# Side-chain preferences at the interface of a minibinder and a DUF943 protein

The surface covered by the binder on the DUF943 family protein of Proteus mirabilis consisted mainly of β-strands: an exposed N-terminal strand, a hydrophobic sheet face beside it, and a rim of polar and charged residues. Every statement about binding was inferred from predicted structures, and neither structures nor outcomes were measured.

Target sequence: TYTTSILVEDFTITDYGKIIWWKNNQDVLDKKYDLFKNKNSLFLISIWNYGDGYLEEGKYDRLCFTEIKSNKKCIEKDKVMSIMYSLNEEEIRIGNSAYIKDKNGSFIKKDKDTNTTITVVPNA

Starting minibinder, 64 residues: GFHVFRRRNPGFTANDPRIRLVLRRRLYRDDDDIYIFVFFNPRTGRYVVVIFIDEDVYVYRFRR

Co-folded model of the target and the binder:
Amino acid sequence: TYTTSILVEDFTITDYGKIIWWKNNQDVLDKKYDLFKNKNSLFLISIWNYGDGYLEEGKYDRLCFTEIKSNKKCIEKDKVMSIMYSLNEEEIRIGNSAYIKDKNGSFIKKDKDTNTTITVVPNA
Amino acid sequence: GFHVFRRRNPGFTANDPRIRLVLRRRLYRDDDDIYIFVFFNPRTGRYVVVIFIDEDVYVYRFRR
């Protein structure tokens, strides 16, 4: 089981833009970091804003990376999106919204509160 | 480019085809992003609870 953190800069603010970014970049990232090696496992990919860059561990709750050999090894917890894989199902979460793939590879929004509204994010 | 950090977390792989996902829940709490998964293996009668708190993973095993 892996958790992966990806730090990004200057990220788009819309859900559509974030999903397009993931679609455009996931293959390159997988090729470089072997993200989908254990497709039958639970794994989580979290995408965080780089923000003001690496900071010291202050009195606020920050995300810290022991891999960095510096006192400035943390970032503010500003999550852009997450991608959770469970039992071969991919779910993208952005804020309070969740998106899953349909059979055509397009992402559709899950409406937790009603059965009647589903917003489709097209493949393209 | 990207800064990428990976953590290997011990203890859970859903490779057994008999394991069923019986609960998936996401919780927000004071800037914590929490995912909860409950798996059930009907052959053994055992439950596995997997909790993600940001980048940390906790696995609890017990039987019904």

Binder strand 1 paired with the target's N-terminal strand, while strands 2 to 4 lay across the sheet and its rim. Each design was made from, and compared with, the best so far, termed the reference. Below, residues belong to the binder unless assigned to the target.

## The sheet and its margins

The first design combined L to F at position 21, in strand 2, with D to N at position 33, in strand 3, and left predicted binding essentially unchanged. F21 rested against target L87, which leucine had only grazed. N33 traded a salt bridge with target K79 for a hydrogen bond to target R93, so gains and losses may have balanced.

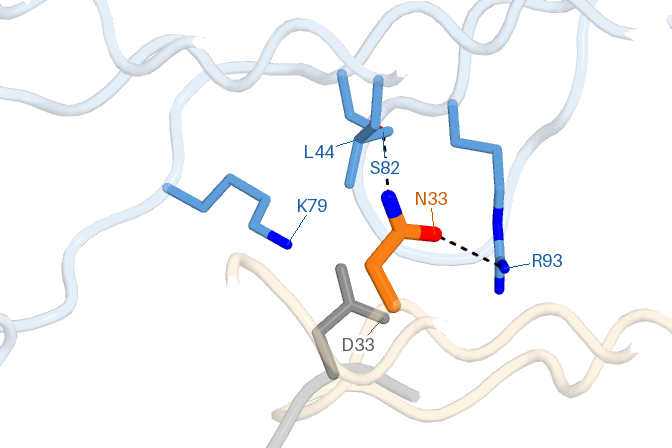
D to N at position 33, with the old side chain in gray, the new one in orange, and target L44, K79, S82 and R93 in blue. These views use one predicted model apiece and draw its polar contacts as dashes; the text goes by what most predictions agree on, which may be fewer bonds.

With R to E at position 6 and F to L at position 39, the model found binding about as likely as before. In strand 1, E6 gave up hydrogen bonds to target T4 and the backbone of target Y33, but its reversed charge allowed a salt bridge with target K37. In strand 3, the smaller L39 still reached target L87 but lost target L42.

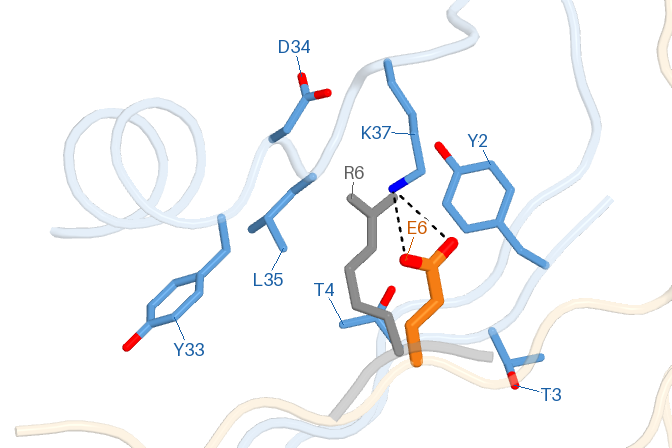
R to E at position 6, beside target Y2, T4, Y33 and K37.

Two substitutions in strand 2, R to W at position 25 and Y to L at position 28, had no appreciable effect on predicted binding. Neither residue at position 25 engaged the target consistently, and position 28 only brushed target N96 before and after, which probably explained the indifference.

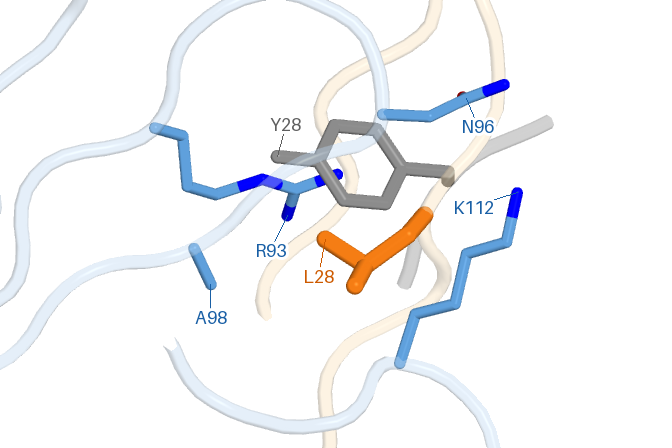
Y to L at position 28 near target R93 and N96, with the old binder superposed on the new pose.

F to V at position 2 and F to L at position 37 were together predicted neither to strengthen nor to weaken binding. In the N-terminal loop, F2 had touched target I6, V8, W21 and L29, of which valine retained only I6. In strand 3, L37 kept target M84 but lost target L42. Neither ring appeared essential.

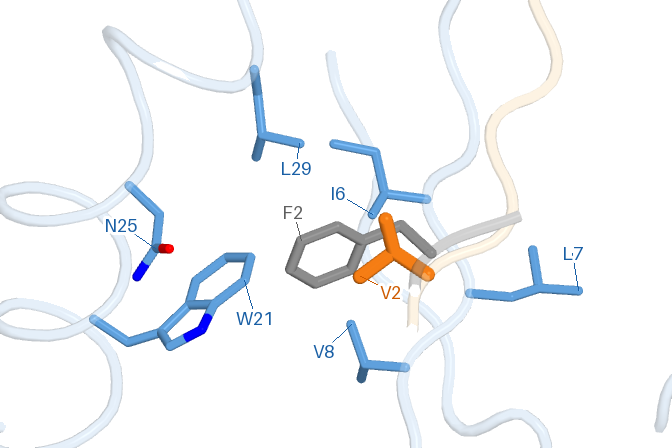
F to V at position 2, with target I6, V8, W21 and L29.

Pairing R to E at position 6 with F to R at position 37 also left modelled binding level. E6 again formed a salt bridge with target K37. R37 lay against target M84 and paired with target E91, which may have compensated for placing a charge beside the hydrophobic face.

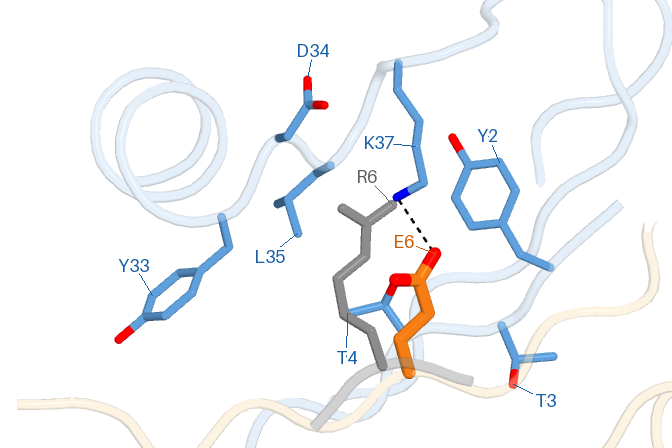
R to E at position 6, shown with target Y2, T4, Y33 and K37.

## The paired strand and the polar rim

A design carrying H to F at position 3 and F to L at position 12 was less likely to bind, by the model. In strand 1, H3 had packed against target L7, Y50 and Y54 and hydrogen-bonded to the last, while the loop backbone at F12 had bonded to target T1. Phenylalanine lacks histidine's polar nitrogens, but the new complex was too uncertain to establish a cause.

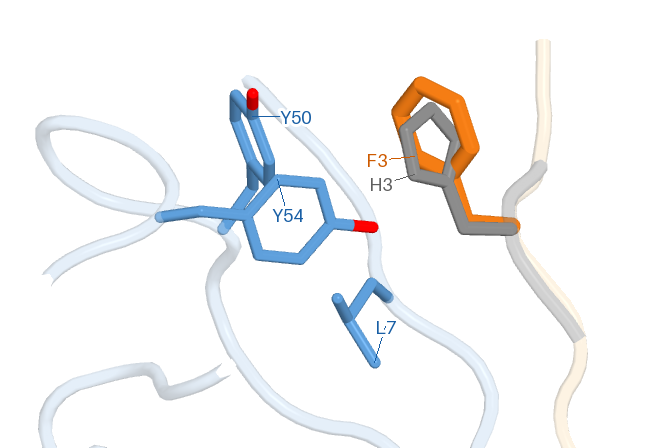
H to F at position 3, with target L7, Y50 and Y54.

H to R at position 3 together with F to H at position 5 was predicted to strengthen binding, and this design replaced the start as the reference. Both residues preserved the backbone pairing of strand 1. R3 exchanged the hydrogen bond to target Y54 for a salt bridge with target E9. H5 kept phenylalanine's packing against target L7, F65, E67 and I68 and added hydrogen bonds to target Y54 and E67. A polar ring plausibly suited this partly polar site, although the two contributions could not be separated.

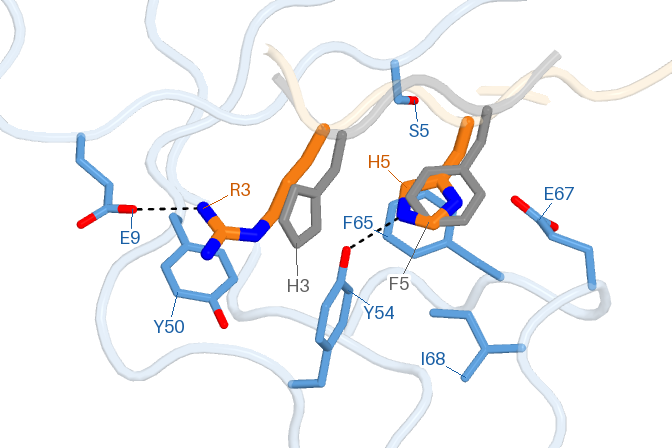
F to H at position 5 and H to R at position 3, among target E9, Y50, Y54, F65 and E67.

The next design, T to D at position 13 with R to Y at position 26, was more likely to bind, by the model, and both substitutions were carried forward. In strand 2, tyrosine maintained contact with target R93 while removing a positive charge from beside it, possibly relieving repulsion. Loop residue D13 lost threonine's hydrogen bond to target S41, which the backbone of neighbouring A14 engaged instead.

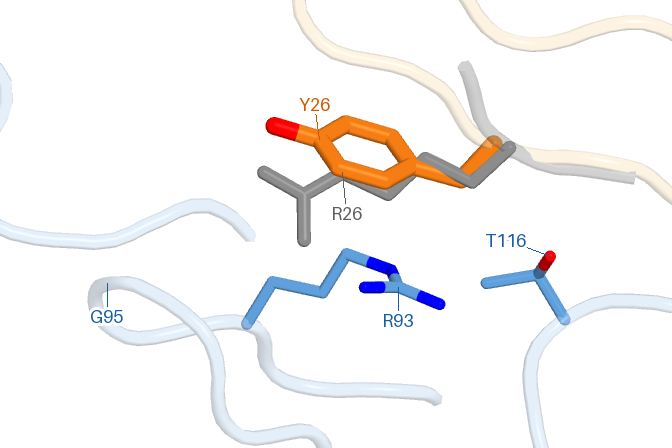
R to Y at position 26, with target R93, G95 and T116.

Predicted binding weakened greatly with L to Y at position 21 and E to D at position 55. L21 had made only glancing contacts, whereas loop residue E55 had hydrogen-bonded to target T3, S5 and S46. The shorter aspartate might have failed to reach the serines, or tyrosine might have been too bulky; the model gave no reliable placement from which to decide.

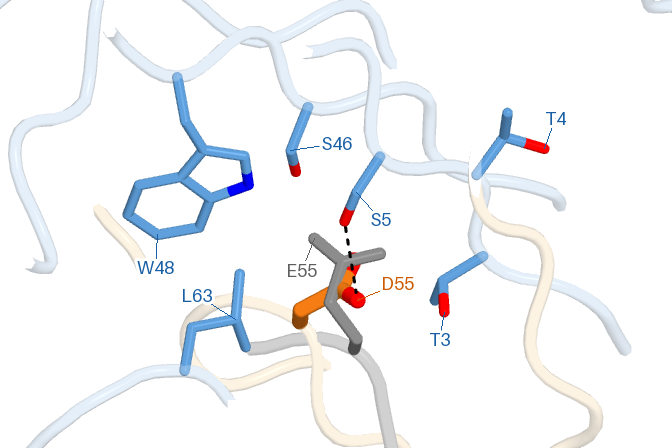
E to D at position 55, near target T3, S5, S46 and L63.

R to E at position 20 and Y to E at position 26, both in strand 2, made binding much less likely in the model. Position 20 had no persistent target contact in either form. E26 lost the packing against target R93 and sat near the acidic target E91. Since arginine here had also met a like charge, a neutral residue seemed best suited to this mixed patch, though an indirect effect of E20 remained possible.

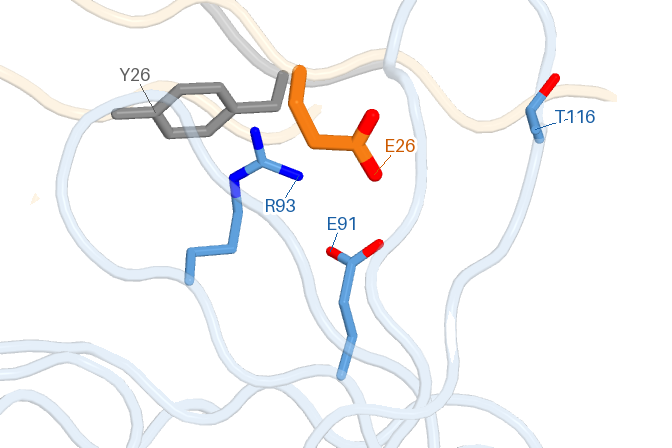
Y to E at position 26, with target E91, R93 and T116.

In strand 1, H to I at position 5 with R to T at position 7 was predicted to weaken binding. Isoleucine preserved most of the packing but could not reproduce histidine's hydrogen bonds to target Y54 and E67. T7 bonded to target E67 but lost arginine's link to the backbone of target C64. Strand pairing survived, suggesting that the cost lay with the side chains.

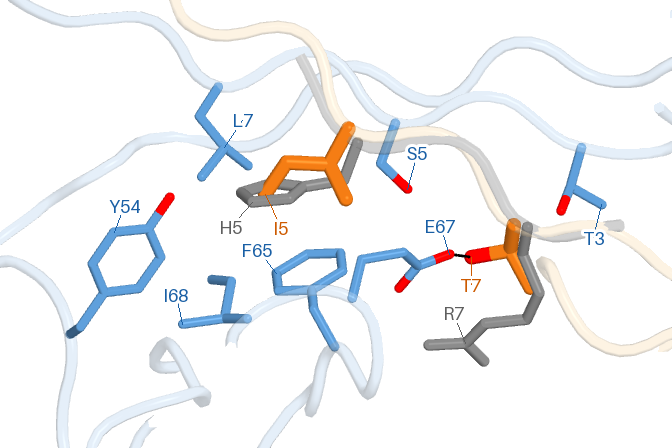
H to I at position 5 and R to T at position 7, with target T3, Y54, F65 and E67.

R to H at position 3, combined with I to Y at position 19, strengthened predicted binding and became the reference. The restored histidine regained its hydrogen bond to target Y54 at the expense of the salt bridge with target E9. Loop position 19 made no lasting contact as either residue, so the contacts did not clearly explain the gain.

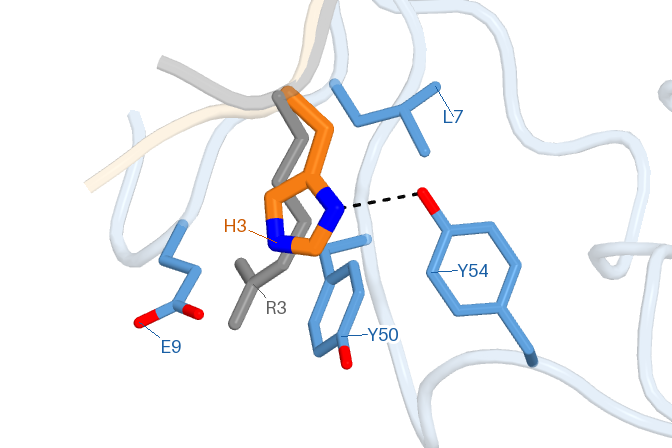
R to H at position 3, with target L7, E9, Y50 and Y54.

## The hydrophobic face and its surroundings

The model rated a design with N to L at position 15 and D to W at position 33 as less likely to bind. Loop residue L15 lost asparagine's hydrogen bond to target S41. W33 gave up the salt bridge with target K79, lying instead against target R93 and N96 and bonding to the backbone of target G95. These new contacts apparently did not repay the polar ones lost.

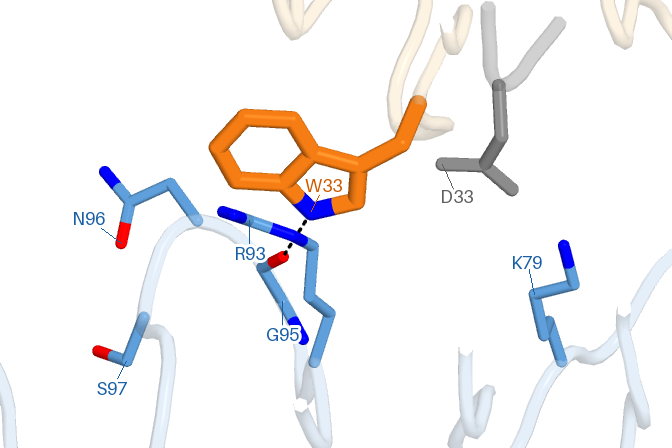
D to W at position 33, with target K79, R93, G95 and N96.

N to E at position 15 and F to D at position 52 were together predicted to weaken binding severely. From strand 4, F52 had spanned target T3, L42, F43, L44 and M84, of which aspartate touched only L44. A carboxylate is costly to desolvate against so nonpolar a surface, a likely reason for the decline, although E15 also shifted its hydrogen bond from target S41 to target N38.

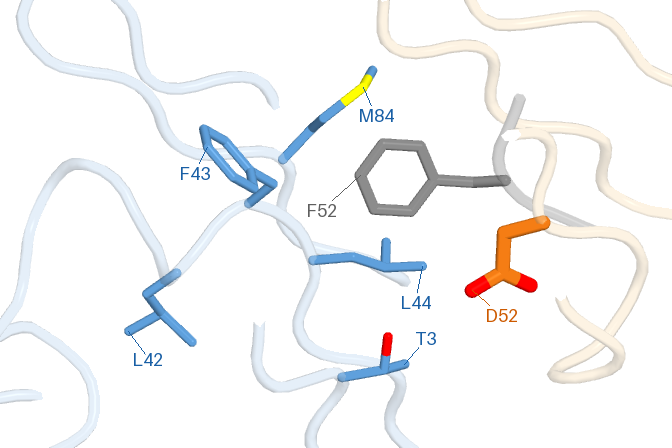
F to D at position 52, over target T3, L42, F43, L44 and M84.

Binding was also far less likely, by the model, after R to M at position 8 and F to G at position 52. In strand 1, M8 stayed against target Y2 but no longer hydrogen-bonded to it. Glycine kept none of the ring's contacts, suggesting that lost packing could be damaging even without an added charge.

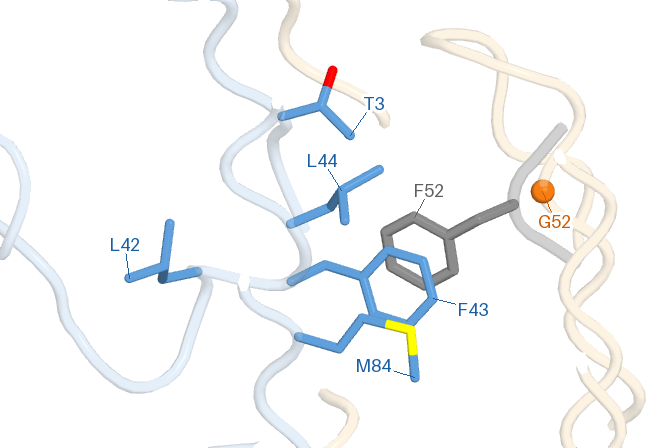
F to G at position 52, over target T3, L42, F43, L44 and M84.

Combining F to Q at position 37 with V to F at position 50 produced a large fall in predicted binding. Q37 hydrogen-bonded to target S86 but relinquished target L42 and M84, while F50, in strand 4, touched target L42 as valine had. Because leucine and arginine had been tolerated at position 37 in the starting background, crowding by F50 was plausible, as was the loss of the target M84 contact that both had retained.

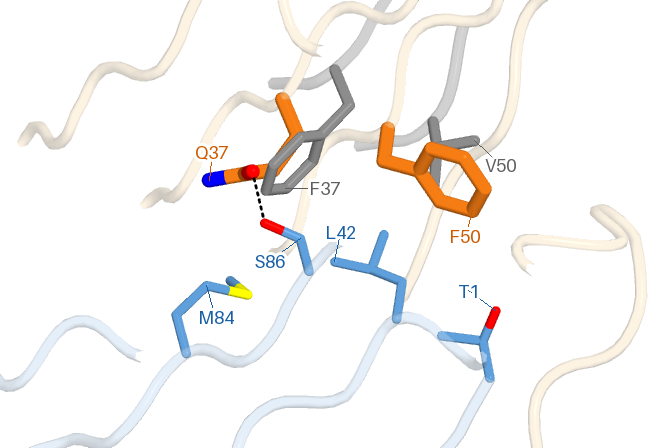
F to Q at position 37 and V to F at position 50, with target L42, M84 and S86.

The design with N to L at position 9 and A to L at position 14 was much less likely to bind, by the model. At the end of strand 1, L9 kept its backbone pairing with target T1 but lost the hydrogen bond to target T3. In the loop, A14 had fitted against target S41 and L87, whereas leucine merely skimmed the serine. Designs with unchanged outcomes had also lost the N9 bond, hinting that bulk at position 14 mattered.

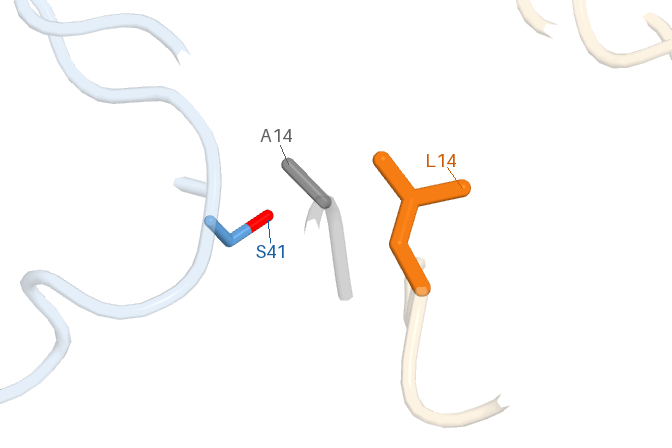
A to L at position 14 beside target S41, with the old binder superposed on the new pose.

R to S at position 6 and R to V at position 7 left predicted binding much as it was. S6 hydrogen-bonded to target T4, and V7 lost the link to target C64 while remaining paired with the backbone of target T3. This stretch seemed to rely more on its main chain than on either arginine.

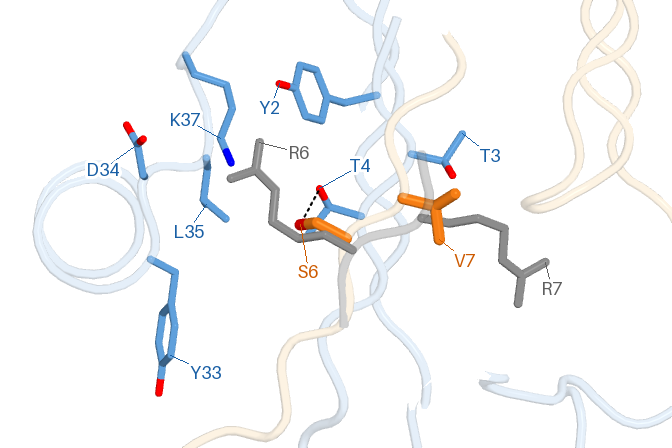
R to S at position 6 and R to V at position 7, with target Y2, T3, T4 and D34.

D to W at position 33 with F to I at position 52 was predicted to weaken binding sharply. W33 again left target K79 for target R93, G95 and N96, and I52 retained only target M84. The decline exceeded that of the earlier W33 design, suggesting that a branched aliphatic side chain could not replace the broad ring at position 52.

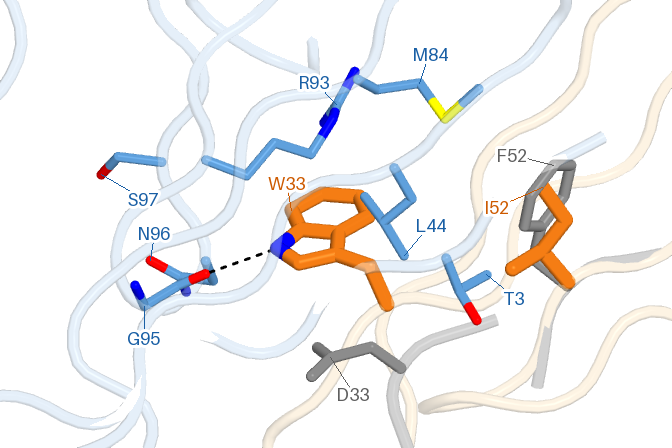
F to I at position 52 and D to W at position 33, with target L44, M84, R93 and N96.

## The interface as a whole

The best design was the reference carrying F to H at position 5, T to D at position 13, I to Y at position 19 and R to Y at position 26, with position 3 back at histidine. Its interface was confidently modelled, and it was predicted to be far more likely to bind than the start.

Its sequence: GFHVHRRRNPGFDANDPRYRLVLRRYLYRDDDDIYIFVFFNPRTGRYVVVIFIDEDVYVYRFRR

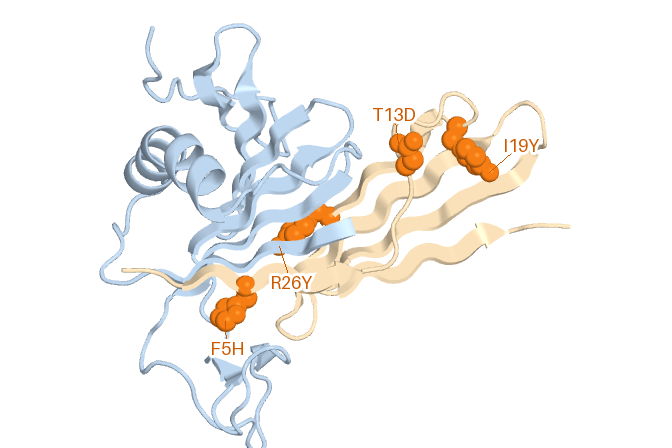
The final complex, with the target in pale blue, the binder in pale orange and the side chains that differ from the start as orange spheres.

Because substitutions came in pairs, preferences at single positions remained inferences. The predictions favored a strand paired with target T1 to L7, bearing histidines at positions 3 and 5 that could both pack and hydrogen-bond. They also favored phenylalanine at position 52 over target L42, L44 and M84, supported by a compact V50 and a side chain at position 37 able to pack against that methionine. Around this core, they preferred a small residue at position 14, a neutral aromatic at 26, aspartate at 33 facing target K79, and glutamate at 55.

Positions 2, 6, 25, 28 and 39 tolerated the changes tried. The changes to avoid, by the model, were removing the ring at position 52, placing either charge at 26, enlarging 14 or 50, shortening 55, and stripping the polar groups from 3 and 5.